Scientist: The target is a diguanylate cyclase from Mesorhizobium: MEKGAEKFALSEEQLRSLAMTDGLTGLANRRAFDETLDREWRRTVGSAGQMSLLLLDIDRFKGFNDKYGHQVGDDCLRAVAAAIRDVLHRPGDLASRYGGEELAVILPDTDGEGALEIAERLRLAIENLGLPHGDNPEGGGRVTVSIGSATALSRSGGTIRMPEGLLLAADTALYKAKHKGRNRVEAALLLASEGPDAA

The starting minibinder is: MKKRDIIIIVILKLSDVGKEFEGNADGIHLIVKMDEDEITITISLDDDSEDEIVIDKEGPQKASGLVESAEVEKKEDYIIIILFLKER

Here is the predicted structure of the unmutated complex.
Amino acid sequence: MEKGAEKFALSEEQLRSLAMTDGLTGLANRRAFDETLDREWRRTVGSAGQMSLLLLDIDRFKGFNDKYGHQVGDDCLRAVAAAIRDVLHRPGDLASRYGGEELAVILPDTDGEGALEIAERLRLAIENLGLPHGDNPEGGGRVTVSIGSATALSRSGGTIRMPEGLLLAADTALYKAKHKGRNRVEAALLLASEGPDAA
Amino acid sequence: MKKRDIIIIVILKLSDVGKEFEGNADGIHLIVKMDEDEITITISLDDDSEDEIVIDKEGPQKASGLVESAEVEKKEDYIIIILFLKER
């Protein structure tokens, strides 16, 4: 009985990988993203530091898949994910597949200027992959991303779940990037604070 | 690098009436005052330029030229204010 149960059970490491990793890209999945964002938010509030969040969306990816097929679209996602991993070298940074064509990066201990620098490096690295995209004239016929960057301004006095606010700010900036011509970074600053129960 | 708009998002809990909030980042200083009938946001930049936006029951009431537009969304327990500033 125990031998049979062991035969059918995944290791703790295998279970963690399945639960926390996107099978296509190898990036963190949405669950790992949500848990990390909540944890890093709590650490940031406790230290009066700053953190940043990037949301990335592959420009005109529906058109890419319609033109080249979903298998080529999957290859594109893998290449973009690999480029993101190559840019991010700090142990605390988390790259994840947030949605089908949406990617997210959590940047602990990172102010707005630092986040913008990293975002521009990501945008350029993806553009420099040189992957053809015949339905992306704004990107010169190449695969590009639009990026929304959000950085929380620290201050006291509210009881708002900051993770939701930071996501809203990054999404607002991402929307602006898409509407200002795609293949660009836009930034938002967030003022929201946890209630001062300890203060 | 490409030009970027400045986007500021302020999230206030409805229970924060009577409180003042202050924040700094990237050369932008905000003071937010929340009263029963209105919310006042003062924005100061490093070049000493300043703007003030008042949000009341009728919506945003623009006071000067730094803020291009403002959006307000009221939720059950909090208010979201999105400020779009002119490019610098």

Colleague: Every structure and effect we discuss is predicted, and none is measured.

Scientist: Binder G23 only grazes target L153 and L191. Can the G23D variant out-bind the starting design?

Colleague: No, it is predicted to fall short, so the start remains our template. The aspartate presses against those leucines, and binder D26 now lies near the like-charged target D111. A charge on this greasy patch probably sheds water without gaining a partner.

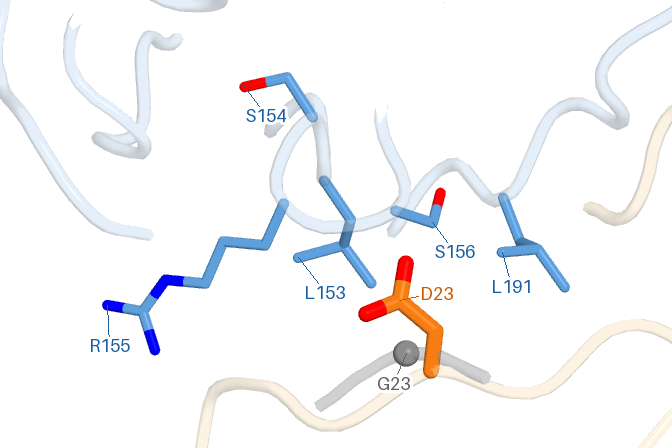
G23D near target L153, R155 and L191, with the old side chain gray, the new one orange and target residues blue. Here and below, any dashes link polar atoms that lie close in one sampled model; the description keeps to bonds found in a majority of the models.

Scientist: Binder E22 lightly brushes target L191. Does E22N strengthen or weaken the complex?

Colleague: Neither, in the prediction, and the template stays. Asparagine is just as peripheral, which may explain the tie, although binder I11 gains contact with target G165.

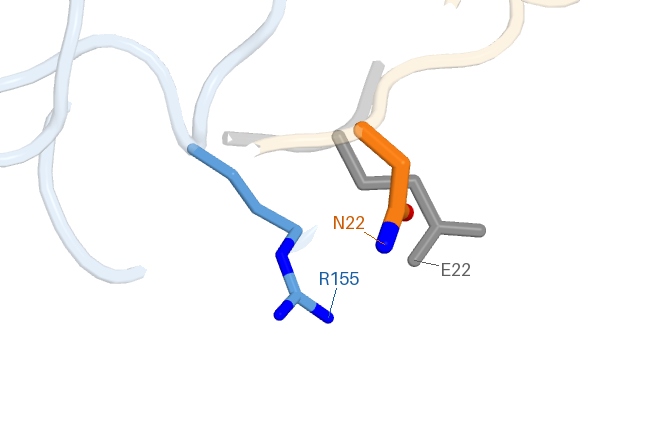
E22N beside target R155.

Scientist: Binder I11 rests against target I160, L190 and A192 and pairs its backbone with L191. Does I11K make a better or a worse binder?

Colleague: A far worse one, as modelled. Lysine hydrogen-bonds through its backbone to target L191 and S193 and touches M162 and A192, but leaves I160 and L190. Strand pairing survives, so the likely cost is putting a charge where hydrophobic packing was.

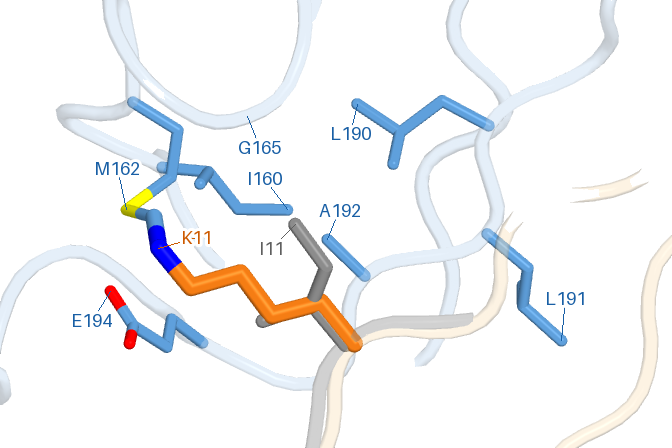
I11K among target I160, M162, L190 and A192.

Scientist: Binder R4 lies against target L116 and forms a salt bridge with E120. Binder K2 has no lasting contact, while K3 and V32 skim target R184 and L191, respectively. What do K2M, K3M, R4H and V32T do to binding?

Colleague: They weaken predicted binding. Histidine keeps target L116 but loses the salt bridge, and the other new residues make only glancing contacts. The lost bridge may contribute, but this variant cannot single it out.

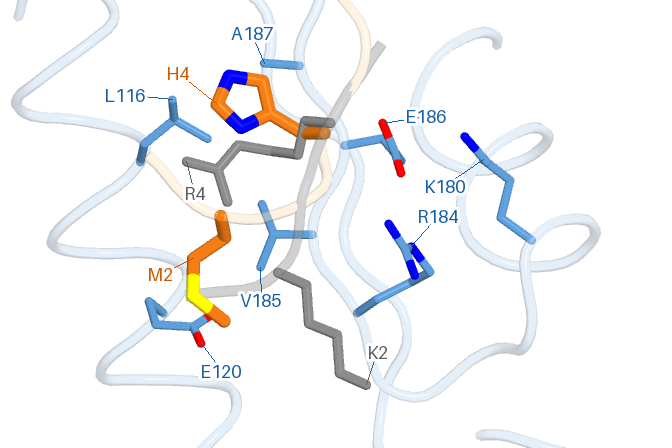
R4H and K2M with target L116, E120 and R184.

Scientist: Binder I7 contacts target A173, K176 and A188. Binder I11 covers target I160, L190 and A192, binder Y78 also meets I160, and binder F21 has no regular partner. Can I7M, I11E, F21L and Y78N together out-bind the template?

Colleague: No, computed binding falls short, and the pose shifts. M7 adds target T172, E11 forms a salt bridge with target R161, and L21 reaches target L191 and S193. However, position 11 leaves target I160 and L190, N78 disengages, and binder D5 loses its bridge to target K176. The losses seem to outweigh the gains.

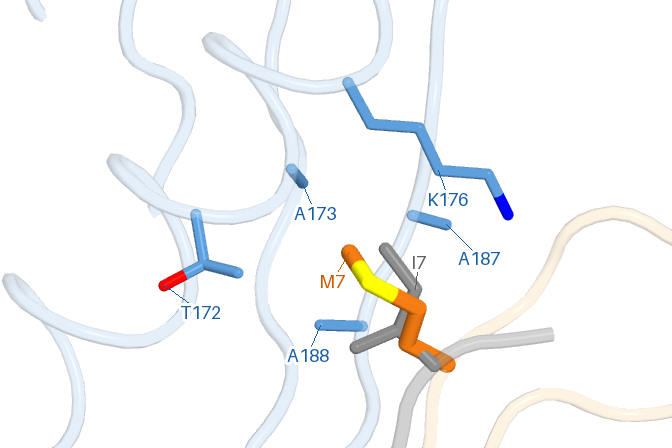
I7M among target T172, A173, K176 and A188.

Scientist: Binder I9 sits against target A169, T172 and L190. Binder K13 hydrogen-bonds to target T159, and binder N24 grazes target L153. Do I9V, K13D and N24K strengthen or weaken the complex?

Colleague: They strengthen it in the prediction, and all three enter the template. V9 keeps target A169, L190 and the strand pairing. D13 trades target T159 for a backbone hydrogen bond to S193 and contact with G195, while K24 stays marginal. Binder I11 also meets target G165. The strand may sit more snugly, though no single substitution can take the credit.

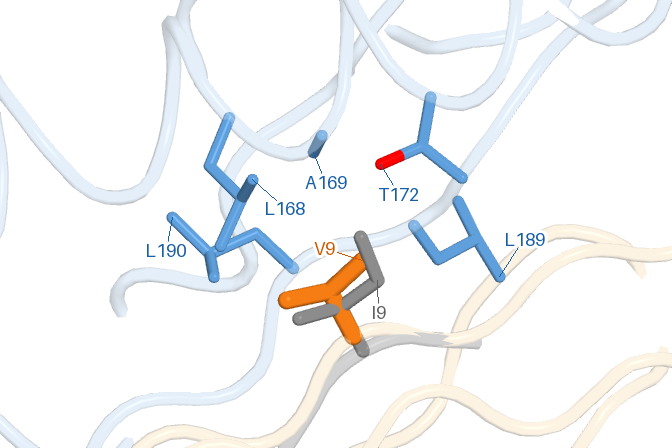
I9V near target A169, T172 and L190.

Scientist: Binder D16 hydrogen-bonds to target S193 and the backbone of E194 and G195. Binder L30 and F84 lean on target L191 and T172, respectively. Do D16L, L30V and F84Y make the binder better or worse?

Colleague: Neither; predicted binding stays comparable, so they are not kept. L16 exchanges the hydrogen bonds for contact with target E194, while V30 and Y84 retain their partners. The changes may each be tolerated, or they may offset one another.

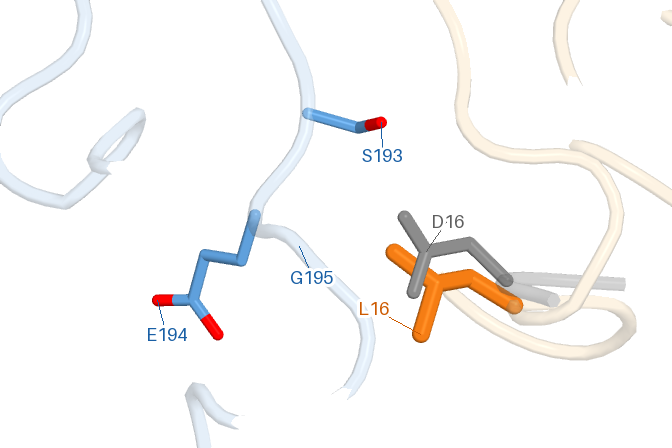
D16L beside target S193, E194 and G195.

Scientist: Binder S15 scarcely reaches target G195 and P196. What does S15K do to binding?

Colleague: Nothing notable in the model, and the template stands. Lysine lies against target P196, and binder D26 meets target G112, but these contacts at the rim apparently add little.

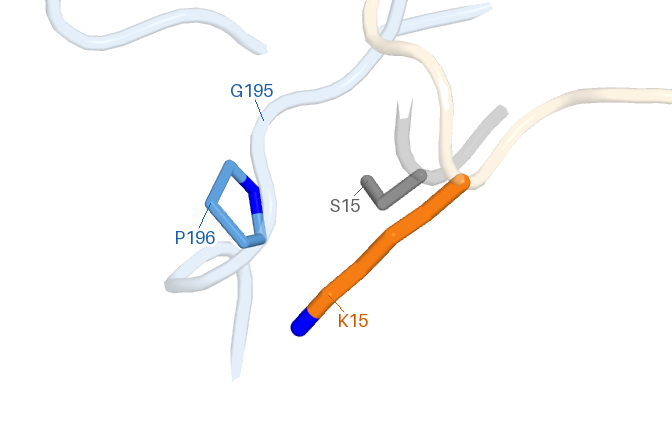
S15K beside target G195 and P196.

Scientist: Binder D5 forms salt bridges with target K176 and K180. Binder V9 touches target A169 and L190, and binder L30 touches target L191. Can the D5L, V9T, L30F variant out-bind the template?

Colleague: No, it is expected to bind less well. L5 moves from the lysines to target A187, A188 and L189, while T9 and F30 keep their positions' partners. A hydroxyl in the nonpolar site at position 9 could be costly, as could redirecting position 5, but the effects are not separated.

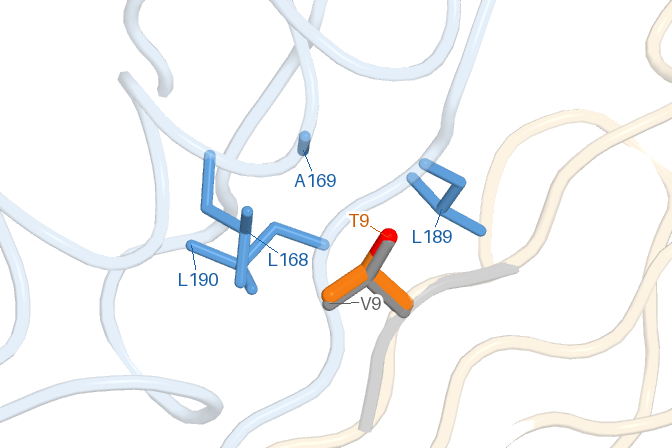
V9T near target L168, A169 and L190.

Scientist: In this template, binder K2 forms a salt bridge with target E120, and binder D16 bonds to target S193 through G195. Binder E22 skims target R155, S156 and L191, and binder A25 contacts target L153 and L189. Do K2L, D16N, E22Y and A25R strengthen or weaken the complex?

Colleague: They weaken the modelled complex. L2 loses the bridge, N16 loses the bond to target G195, and Y22 hardly engages. R25 hydrogen-bonds to target Q50 but gives up L189. Any of these losses might contribute.

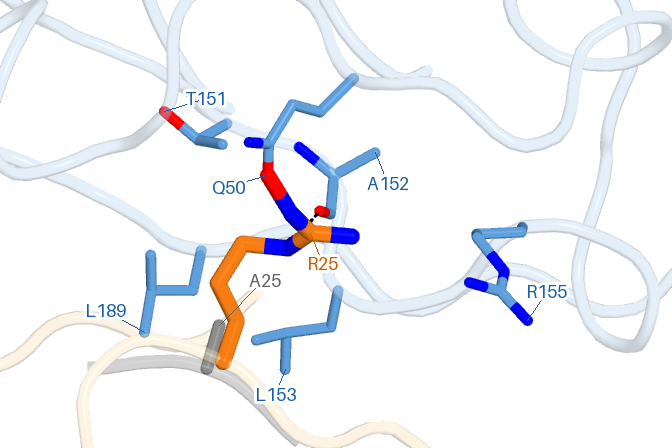
A25R among target Q50, L153 and L189.

Scientist: Binder D26 makes only faint contact with target G112, E113 and L189. Does D26N give a better or a worse binder?

Colleague: A better one by prediction, and it becomes the template. Asparagine settles against target G112 and hydrogen-bonds to the E113 backbone, although binder A25 loses target L153. Removing a negative charge near target D111 and E113 probably lets this loop approach more comfortably.

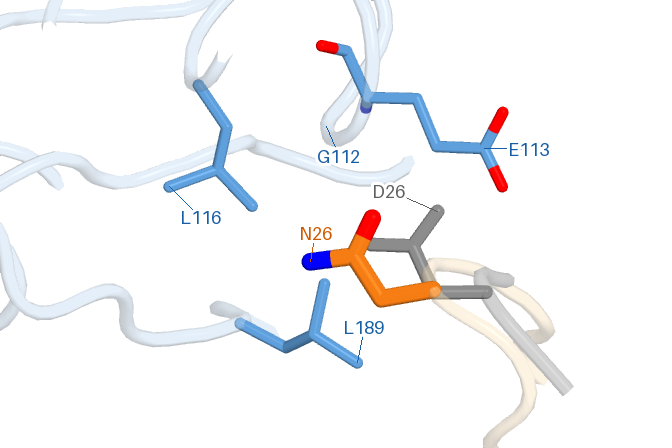
D26N near target G112, E113 and L189.

Scientist: Binder D16 still bonds to target S193 and the E194 and G195 backbone, despite lying near the negative charge of E194. What does D16N alone do to binding?

Colleague: It weakens predicted binding, so D16 stays. Asparagine keeps the bonds to target S193 and E194 but loses G195. Binder D13 also loses a salt bridge to target R161, and binder N26 its bond to target E113. Those wider changes may matter, since the earlier leucine variant tied without the local hydrogen bonds.

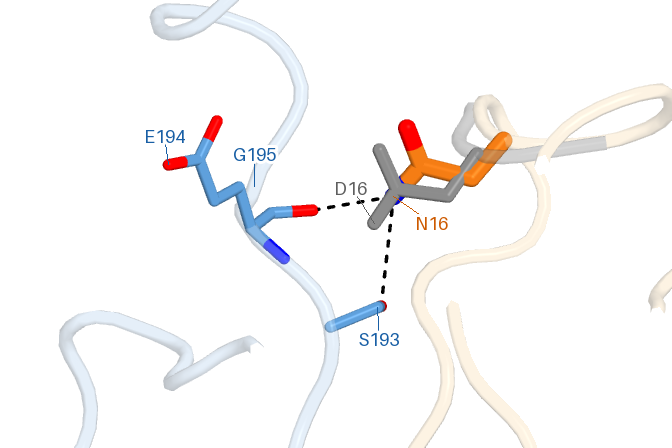
D16N beside target S193, E194 and G195.

Scientist: Binder I7 nestles among target T172, A173, K176 and A188. Binder V9 meets target A169 and L190, and binder I11 meets target G165, L190 and A192. Can I7D, V9I and I11S together out-bind the template?

Colleague: No, they fall far short in the prediction. D7 swaps its packing for a salt bridge to target K176, and S11 retains side-chain contact only with target A192. I9 keeps valine's partners. Binder R4 and D5 lose their bridges to target E120 and K176. Backbone pairing persists, which suggests that it needs hydrophobic side chains to support it.

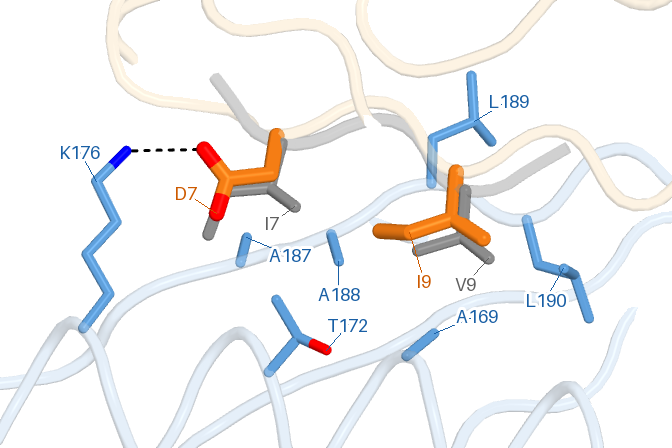
I7D and V9I with target A169, T172, K176, A188 and L190.

Scientist: Binder D5 pairs with the charges of target K176 and K180, and binder D13 with target R161, also touching S193 and G195. Binder A25 and L30 rest on target L189 and L191, respectively. Do D5N, D13N, A25G and L30I strengthen or weaken the complex?

Colleague: They are predicted to strengthen it, and all four join the template. N5 still touches target K176, N13 keeps the backbone bond to target S193, and I30 stays on target L191. Yet those salt bridges vanish, G25 makes little contact, and binder N26 loses its bond to target E113. The contacts do not explain this gain.

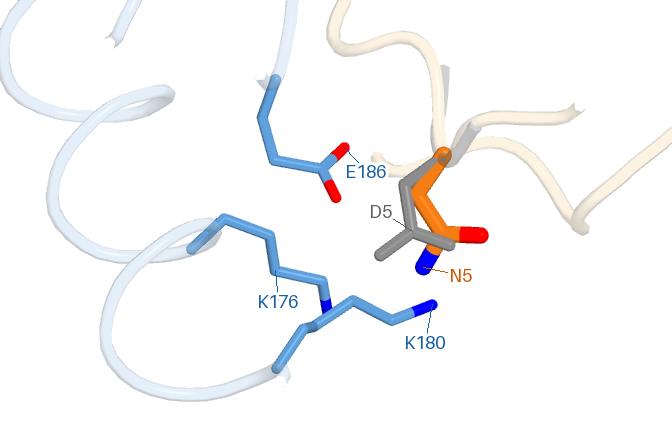
D5N near target K176, K180 and E186.

Scientist: Binder R4 touches target L116, bridges to E120 and bonds to the V185 backbone. Binder V9 meets target A169 and L190, while binder K24 and G25 graze the patch around target L153. Do R4H, V9I, K24Y and G25S make a better or a worse binder?

Colleague: Neither; computed binding is comparable, and the template holds. H4 disengages, and I9 keeps the same partners. Y24 makes a backbone hydrogen bond with target Q50, while S25 bonds to the target G112 backbone and touches L189. These gains may balance the loss of arginine.

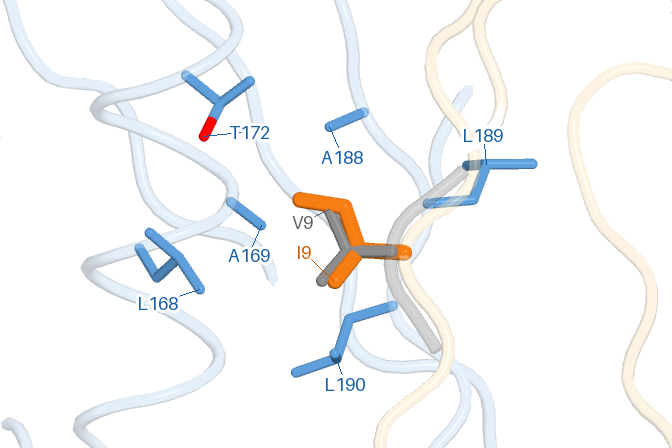
V9I among target A169, T172 and L190.

Scientist: Binder K2 lies near the like-charged target R123, while binder Q61 and I79 have no persistent target contact. What do K2S, Q61V and I79V do to binding?

Colleague: Predicted binding holds steady, so they are left out. None of the new residues engages the target, and the repulsion that serine removes is probably minor.

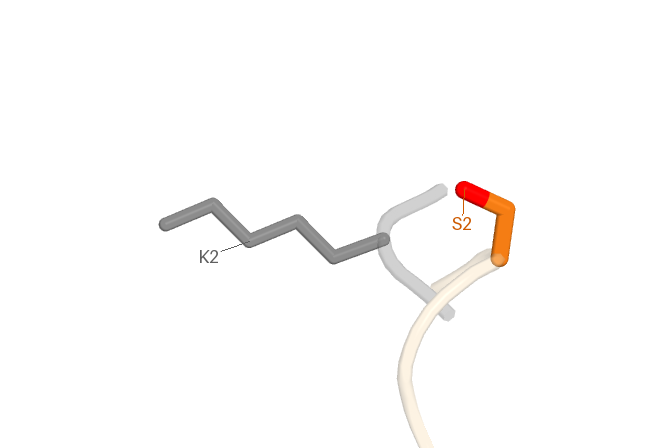
K2S, with the old binder laid onto the new pose and no target residue close enough to draw.

Scientist: Binder R4 still engages target L116, E120 and V185. Binder V10 brushes target L191, and binder I11 rests on target L190 and A192. Can the R4H, V10F, I11W variant out-bind the template?

Colleague: No, it ties in the prediction and is not adopted. H4 again loses contact, while F10 lies on target L191. W11 leaves target L190 but spreads across E164, G165, L168 and A192, with strand pairing intact. Position 11 seems to have room for a large hydrophobic group, though the added packing may be masking a loss at position 4.

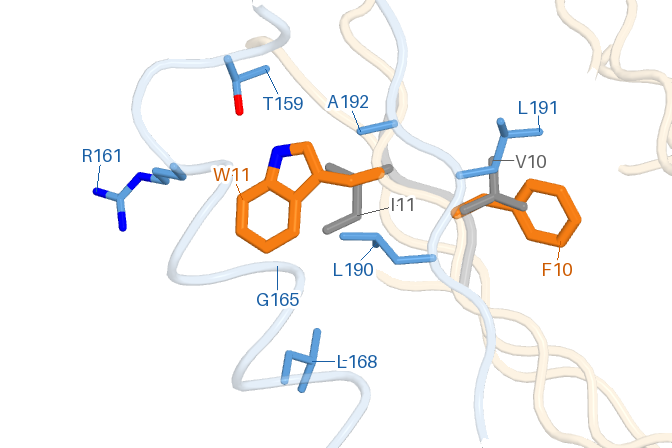
I11W and V10F with target G165, L168, L190, L191 and A192.

Scientist: Which design is best overall?

Colleague: The one carrying D5N, I9V, K13N, N24K, A25G, D26N and L30I relative to the start. It is predicted to bind far better, with a confidently modelled interface. Its sequence is: MKKRNIIIVVILNLSDVGKEFEGKGNGIHIIVKMDEDEITITISLDDDSEDEIVIDKEGPQKASGLVESAEVEKKEDYIIIILFLKER

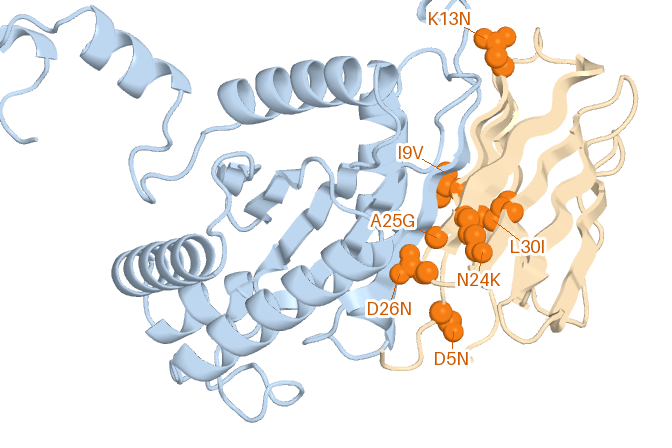
The whole final complex, with the target pale blue, the binder pale orange and side chains that differ from the start as orange spheres.

Scientist: What does this target want from a binder?

Colleague: The predictions favor a binder strand paired with target A187 through S193, with hydrophobic side chains at binder positions 7, 9 and 11. Isoleucine suits 7, valine or isoleucine suits 9, and isoleucine suits 11, where tryptophan also appears tolerable. Around that strand, binder I28 and I30 cover target L189 and L191, while binder I80 and F84 meet target L168 and T172.

At the edges, they favor neutral asparagine at binder position 26, beside the target's acidic residues, and aspartate over asparagine at 16. Binder R4 makes plausibly useful contacts with target L116 and E120, though some variants tie without it. Asparagine serves at binder positions 5 and 13, where salt bridges appear dispensable.

They disfavor aspartate at binder position 23 and lysine at 11. The combined variants also suggest avoiding polar or charged replacements at 7, 9 and 11, even when these offer a new salt bridge.